Recognition of an RGS domain by a helical minibinder

The target was an RGS domain-containing protein from Osteoglossocephalai, a group of bony fishes, and the sequence used may represent a single domain of it.

Target sequence: LHRSHWRVLKHRKGLSAFRSFLVSEYSEENIDFYLACEDYKSTKSSAEMAVKAQKIFEEFIQSDAPREVNIDQRTRDVTKSNLEQPTRTCFDIAQLRIYTLMEKDCYPRFLRSAANREHSSQKHTAALTLLLDCS

Starting binder, 78 residues: MTPAEQLYRDYQRHRRNRRRNYLEALEESRRHGEEHGLSPEEQAEIERELAEKFEEVMARIQRQYLEELPEVLAEEAA

The predicted pose of the binder on its target:
């Protein structure tokens, strides 16, 4: 099994650079949804979890959500069903789908963009090294 | 729904999401330019760059769909 890319993406400078890249491609909802799910899983209060779950679903998951992420209808339906009794894992399937989407598509483009920016600017050498460390 | 129909719906959703984000970025760019007193020429240049990137992103999404479609159709025939 390969090391997870998520350790690198959780580094503050690496995450900021990746999010900026996604903004430039008009697709920041993917990383924002991922991070909202991480925040949800760190929530301690059951009542607060239920509120956050509904907010995440309305913002990112339901059809025609203002920041709808690109997941299939089956995943959307399962996630909706999970909200009847929200648990810490209720977004895990959707979160995995979005992680996989980023890993297959935008993340390789980001790494190529970061390598090109590194070649033309030495100020970002440390950030590039951190991003490439997990490959 | 067939796998090809699912692919097309996913492709259309992808396009819709990028357009929504582009329009939001464009609106934000206009507010930012007004707050910082950008000239009309400076604002137009920024908007041209946003649109060029948007066109690039949309073209990439279309290319990806067109590359995947034959594979999905071949799987349906099998």
């Amino acid at each position: 099994l390969h090391r997870s890319h998520w350790r690198v993406l959780k580094h503050r400078k690496g995450l900021s650079a990746f999010r900026s890249f996604l903004v430039s491609e008009y697709s920041e909802e993917n990383i924002d949804f991922y991070l909202a799910c991480e925040d949800y899983k760190s929530t301690k209060s059951s009542a607060e979890m239920a509120v956050k779950a509904q907010k995440i679903f309305e913002e990112f998951i339901q059809s025609d959500a203002p920041r709808e992420v690109n997941i299939d209808q089956r995943t959307r339906d399962v996630t909706k069903s999970n909200l009847e009794q929200p648990t810490r894992t209720c977004f895990d399937i959707a979160q995995l789908r979005i992680y996989t989407l980023m890993e297959k598509d935008c993340y390789p483009r980001f790494l190529r963009s970061a390598a090109n920016r590194e070649h033309s600017s030495q100020k970002h050498t440390a950030a590039l090294t951190l991003l490439l460390d997990c490959s | 729904m067939t796998p090809a129909e699912q692919l097309y719906r996913d492709y259309q959703r992808h396009r819709r999401n990028r357009r929504r984000n582009y329009l939001e970025a464009l609106e934000e760019s206009r507010r930012h330019g007004e707050e910082h007193g950008l000239s009309p020429e400076e604002q137009a240049e920024i908007e041209r760059e946003l649109a060029e990137k948007f066109e690039e992103v949309m073209a990439r999404i279309q290319r990806q769909y067109l590359e995947e479609l034959p594979e999905v159709l071949a799987e349906e025939a099998a």

The site on the target combined helices and loops. An acidic helical stretch, S24 to N30, was interrupted by a loop at Y26. A second loop ran from A65 to D72, and R97, L101, D105 and R109 contributed further helical surface. The binder faced this site with two helices.

Each candidate carried one mutation and was compared with the template, the best design up to that point, which at first was the starting binder. All structures and effects on binding described here were computed, and none was measured in a laboratory.

The first candidate carried K53R in the binder's second helix, where the lysine lay against target S24 and Y26. Compared with the template, it was predicted to preserve affinity. The arginine stayed on Y26, hydrogen-bonded to the side chain and backbone of S24, and formed a salt bridge with target E25. These added polar contacts brought no clear advantage, and the lysine was kept.

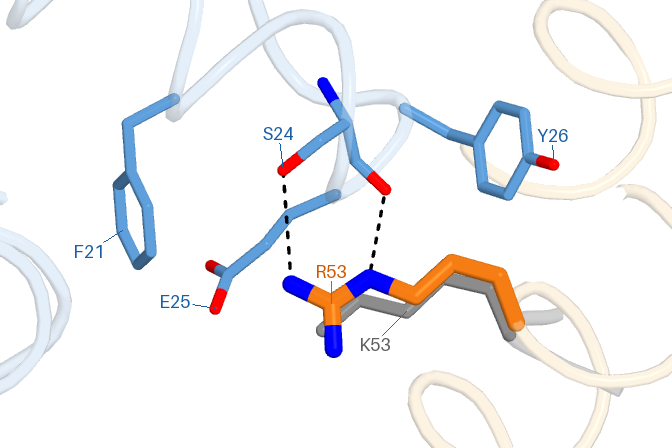
Binder K53R beside target S24, E25 and Y26, with the old side chain gray, the new one orange and target residues blue. Here and below, any dashes link polar atoms that lie close in one sampled model; a bond that most other predictions lack is treated as absent in the text.

R60E reversed a charge farther along the same helix. The arginine formed a salt bridge with target E25 and rested against target R109, despite their shared positive charge. For predicted binding, the mutation was very harmful. The binder shifted, and the glutamate ended up near target D105 with neither original contact. Trading an attraction for a repulsion between acids probably contributed to the loss.

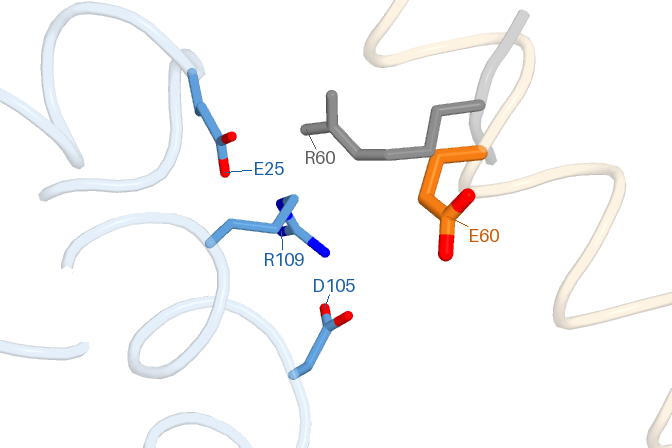
Binder R60E with target E25, D105 and R109.

V57A shortened a second-helix side chain that lay against target E25. The computed outcome for engagement of the target was a loss. The alanine only grazed E25 and Y26. Elsewhere, binder H14 gained a hydrogen bond to target N70, while binder R9 came near the similarly charged target R76. A lone methyl group probably filled the space beside E25 less well than valine did.

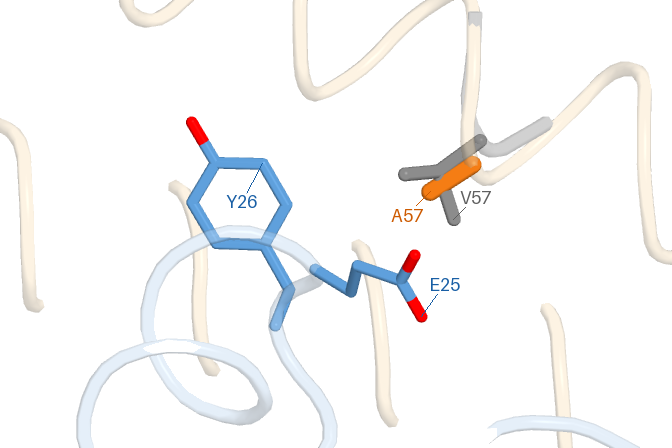
Binder V57A with target E25 and Y26.

N21E altered the binder's first helix, where the asparagine touched target Y26 and hydrogen-bonded to both its backbone and target E29. Computationally, this candidate bound far less favorably than the template. The binder could not be placed reliably on the target, so no new contacts could be assigned. A plausible explanation is that an amide can donate hydrogen bonds, whereas a carboxylate cannot and would also repel E29.

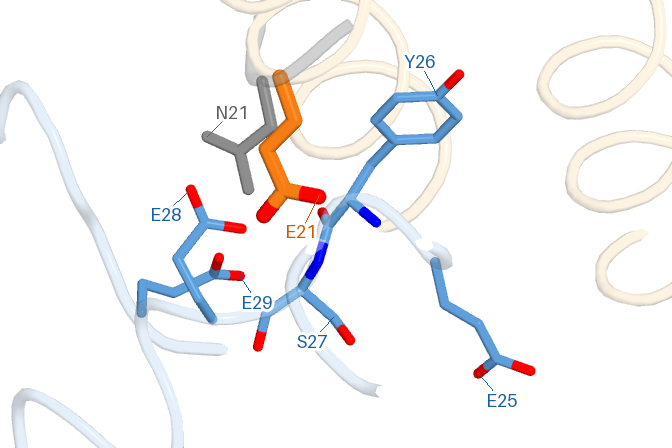
Binder N21E superimposed on the template's pose, with target E25 through E29.

F54Y added a hydroxyl to a second-helix ring that leaned on target Y26. The substitution was approximately neutral with respect to predicted affinity. The tyrosine made the same contact and found no new partner, suggesting that the ring shared by both residues did the work. Phenylalanine was retained.

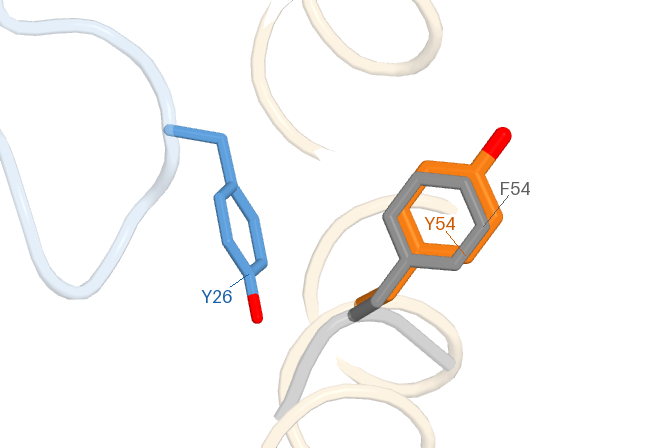
Binder F54Y with target Y26.

R60K exchanged one basic residue for another at the binder position that touched target E25 and R109. Compared with the template, it was predicted to reduce affinity sharply. The lysine still lay against R109 but made no salt bridge with E25. Positive charge alone was apparently insufficient. Arginine's longer reach and broad guanidinium group may have been needed to engage the acid and offset the nearby positive charge.

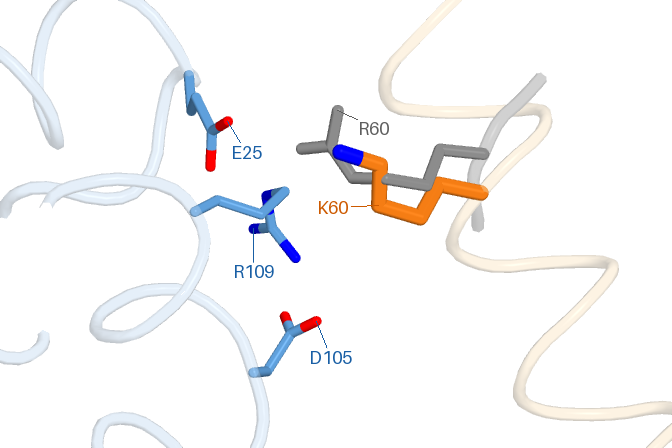
Binder R60K with target E25, D105 and R109.

V57I lengthened by one carbon the binder valine that met target E25. For modelled binding, the mutation was harmful. The isoleucine touched both E25 and Y26, and binder R20 gained contact with target R67, so the contacts did not account for the decline. Since alanine had also fared worse, the position may have offered a space closely matched to valine.

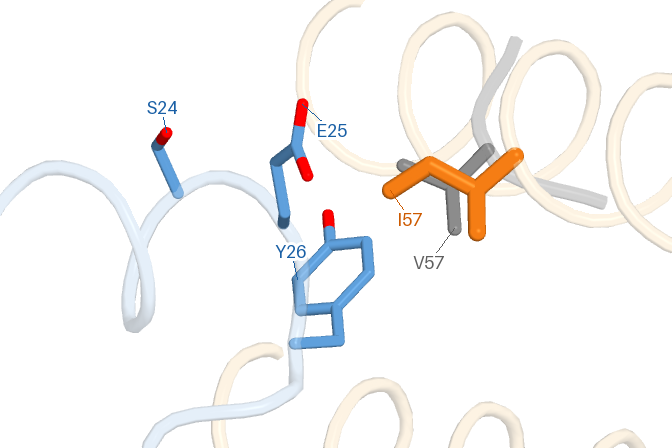
Binder V57I with target S24, E25 and Y26.

L50G removed a side chain from the second helix, at a position whose backbone hydrogen-bonded to target Y26. The predicted outcome for engagement was essentially no change. Glycine maintained the bond, as might be expected of an interaction made by the main chain. The leucine side chain seemed dispensable, but removing it offered no benefit and the template stood.

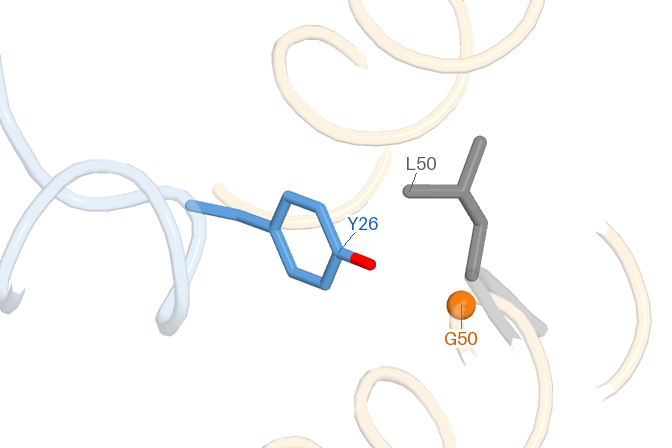
Binder L50G with target Y26.

A25M enlarged a small first-helix residue that sat against target Y26. Computationally, the candidate bound comparably to the template. The methionine kept that contact and reached target L131, while binder R20 lost its contact with target P66. The gain and loss may have offset one another, and the mutation was not adopted.

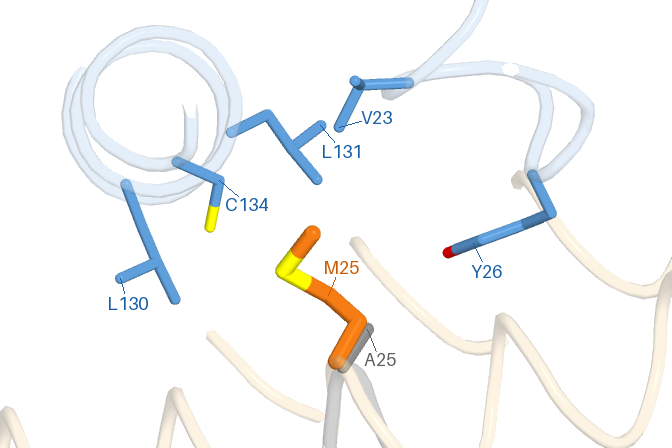
Binder A25M, with the template superimposed on the candidate's pose, near target V23, Y26, L130, L131 and C134.

K53Y put an aromatic ring in place of the binder lysine that touched target S24 and Y26. The substitution greatly reduced predicted affinity. The binder adopted a different pose, with the tyrosine against target T129, L132 and D133 and hydrogen-bonded to D133. A flexible, positive side chain may have suited the original acidic surroundings better than a rigid ring, although the rearrangement made a local cause hard to assign.

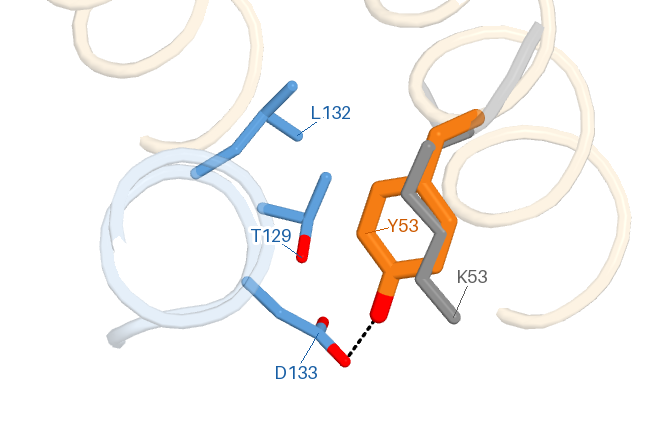
Binder K53Y, with the template superimposed on the candidate's pose, near target T129, L132 and D133.

R60Q placed a neutral amide where the binder arginine had paired with target E25 and lain against R109. Compared with the template, it was predicted to reduce affinity by a wide margin. The glutamine hydrogen-bonded to target D105 instead. Acidic, basic and neutral replacements had now all lost the E25 salt bridge and all fared much worse, which pointed to that bridge as the likely common factor.

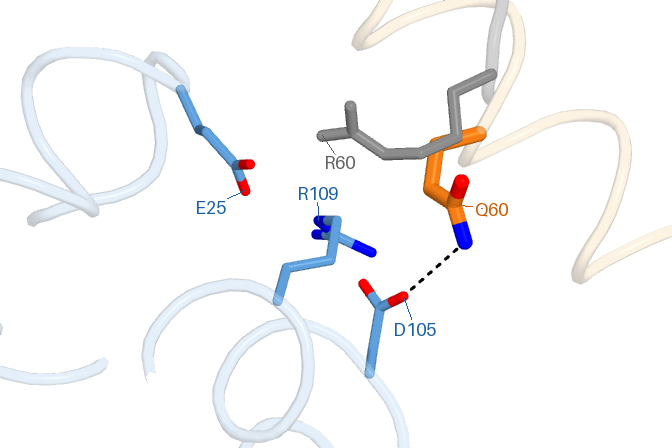
Binder R60Q with target E25, D105 and R109.

L50K introduced a positive charge at the leucine whose backbone hydrogen-bonded to target Y26. For predicted binding, the mutation was beneficial, and this candidate became the template. The backbone bond persisted, and the lysine side chain made no new contact. Elsewhere, the backbone of binder D10 gained a hydrogen bond to target N70, and binder R20 met target R67. Because glycine had been neutral, the benefit probably came from adding lysine rather than removing leucine, perhaps through longer-range attraction to the acidic site or a small change in seating.

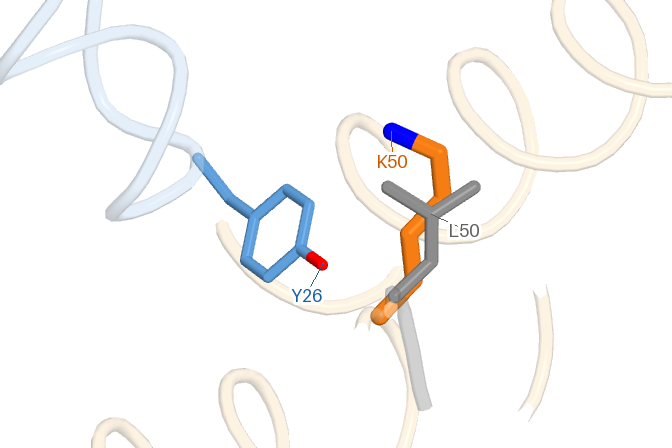
Binder L50K with target Y26.

K53R was then tested on the template containing K50, again replacing the lysine that lay against target S24 and Y26. The computed outcome for engagement was an improvement, and the new template carried both mutations. This time the arginine touched only Y26, without its earlier polar bonds, so the contacts did not explain the gain. The same mutation had been neutral beside L50, suggesting that its value depended on this neighbor one helical turn away.

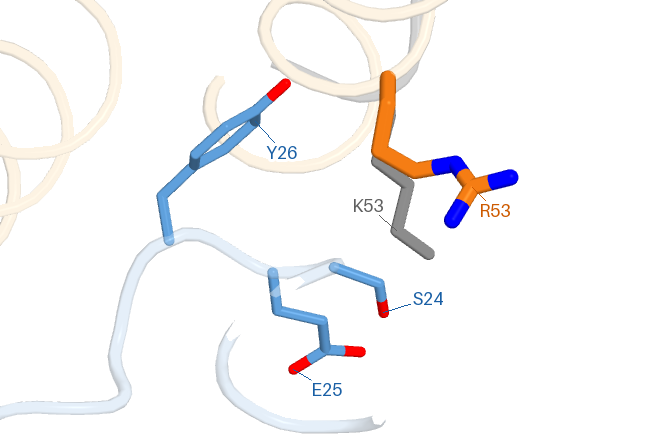
Binder K53R with target S24, E25 and Y26.

R18K changed a first-helix arginine that touched target Y26 and S27, hydrogen-bonded to the Y26 backbone and formed a salt bridge with target E29. Computationally, the candidate bound much less favorably than the template. The lysine still touched Y26, but its hydrogen bond went to the backbone of target E25, and the S27 contact and salt bridge disappeared. Binder A25 also lost touch with Y26. A single amino group probably could not serve the several partners that a guanidinium had held together.

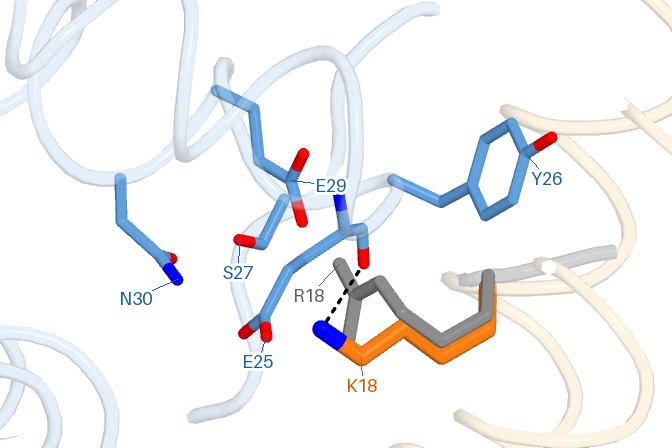
Binder R18K with target E25, Y26, S27, E29 and N30.

G33A added a methyl group at a first-helix position that had no consistent contact with the target. The substitution was roughly neutral with respect to predicted affinity. The alanine likewise stayed clear of the target, though binder R13 no longer rested against target N70. Alanine generally favors a helix more than glycine does, but no benefit was evident here, and glycine was kept.

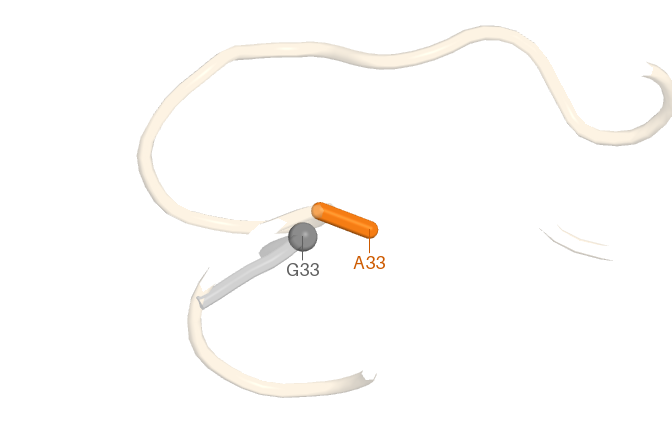
Binder G33A, with no target residue near enough to be drawn.

R20M removed a charge from the first helix. In the current template, this arginine formed a salt bridge with target E29, lay against R67 and hydrogen-bonded to the backbone of E68. Compared with that template, the mutation was predicted to reduce affinity. The methionine made no lasting contact, and target N70 lost both its bond to the backbone of binder D10 and its packing with binder R13. A long nonpolar chain apparently could not replace the charged group that linked the target's acidic helix to its second loop.

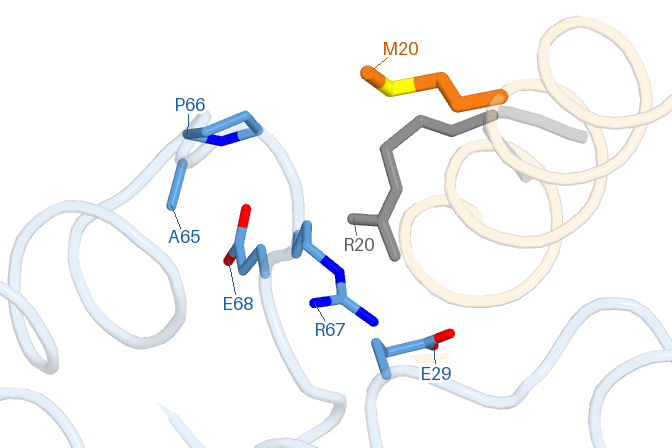
Binder R20M with target E29 and A65 through E68.

R20E reversed the charge of the same binder arginine, which engaged target E29, R67 and E68. For predicted binding, the mutation was severely harmful. The glutamate found no stable partner and the same N70 contacts were lost, although binder R53 gained a hydrogen bond to target S24. The decline was larger than with methionine, plausibly because a negative charge near E29 and E68 added repulsion to the missing interactions.

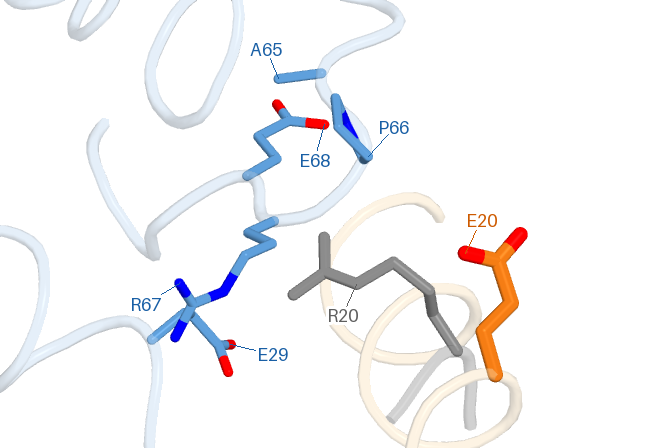
Binder R20E with target E29 and A65 through E68.

The best design overall carried L50K and K53R. It was predicted to bind far better than the starting binder, and its interface was modelled with confidence.

Final binder: MTPAEQLYRDYQRHRRNRRRNYLEALEESRRHGEEHGLSPEEQAEIEREKAERFEEVMARIQRQYLEELPEVLAEEAA

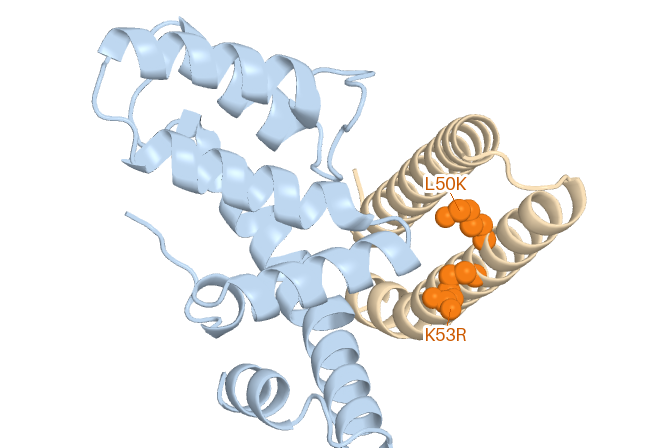
The final complex, with the target pale blue, the binder pale orange and the side chains that differ from the start shown as orange spheres.

The predictions favored a binder that surrounded target Y26 and offered well-placed hydrogen-bond donors and positive charges to the acids beside it. Binder R18, N21, Y22, A25, R53 and F54 enclosed the tyrosine, and the backbone of K50 hydrogen-bonded to it. Binder R18, R20 and N21 converged on target E29, while R60 paired with target E25. At the margins, binder D10, R13, H14 and N17 held the target loop from E68 to I71, D10 also paired with target R97, and Q64 bonded to target D105, though none of these marginal positions was mutated.

The preferred side chains were arginine at binder positions 18, 20 and 60, asparagine at 21 and valine at 57, together with lysine at 50 and arginine at 53. Position 54 accepted either phenylalanine or tyrosine, 25 tolerated methionine, and 33 tolerated alanine. The predictions disfavored acids at 20, 21 or 60, uncharged replacements at 20 or 60, tyrosine at 53, and a smaller or larger residue at 57. They also disfavored lysine at 18 or 60, where the shape of arginine appeared to matter along with its charge.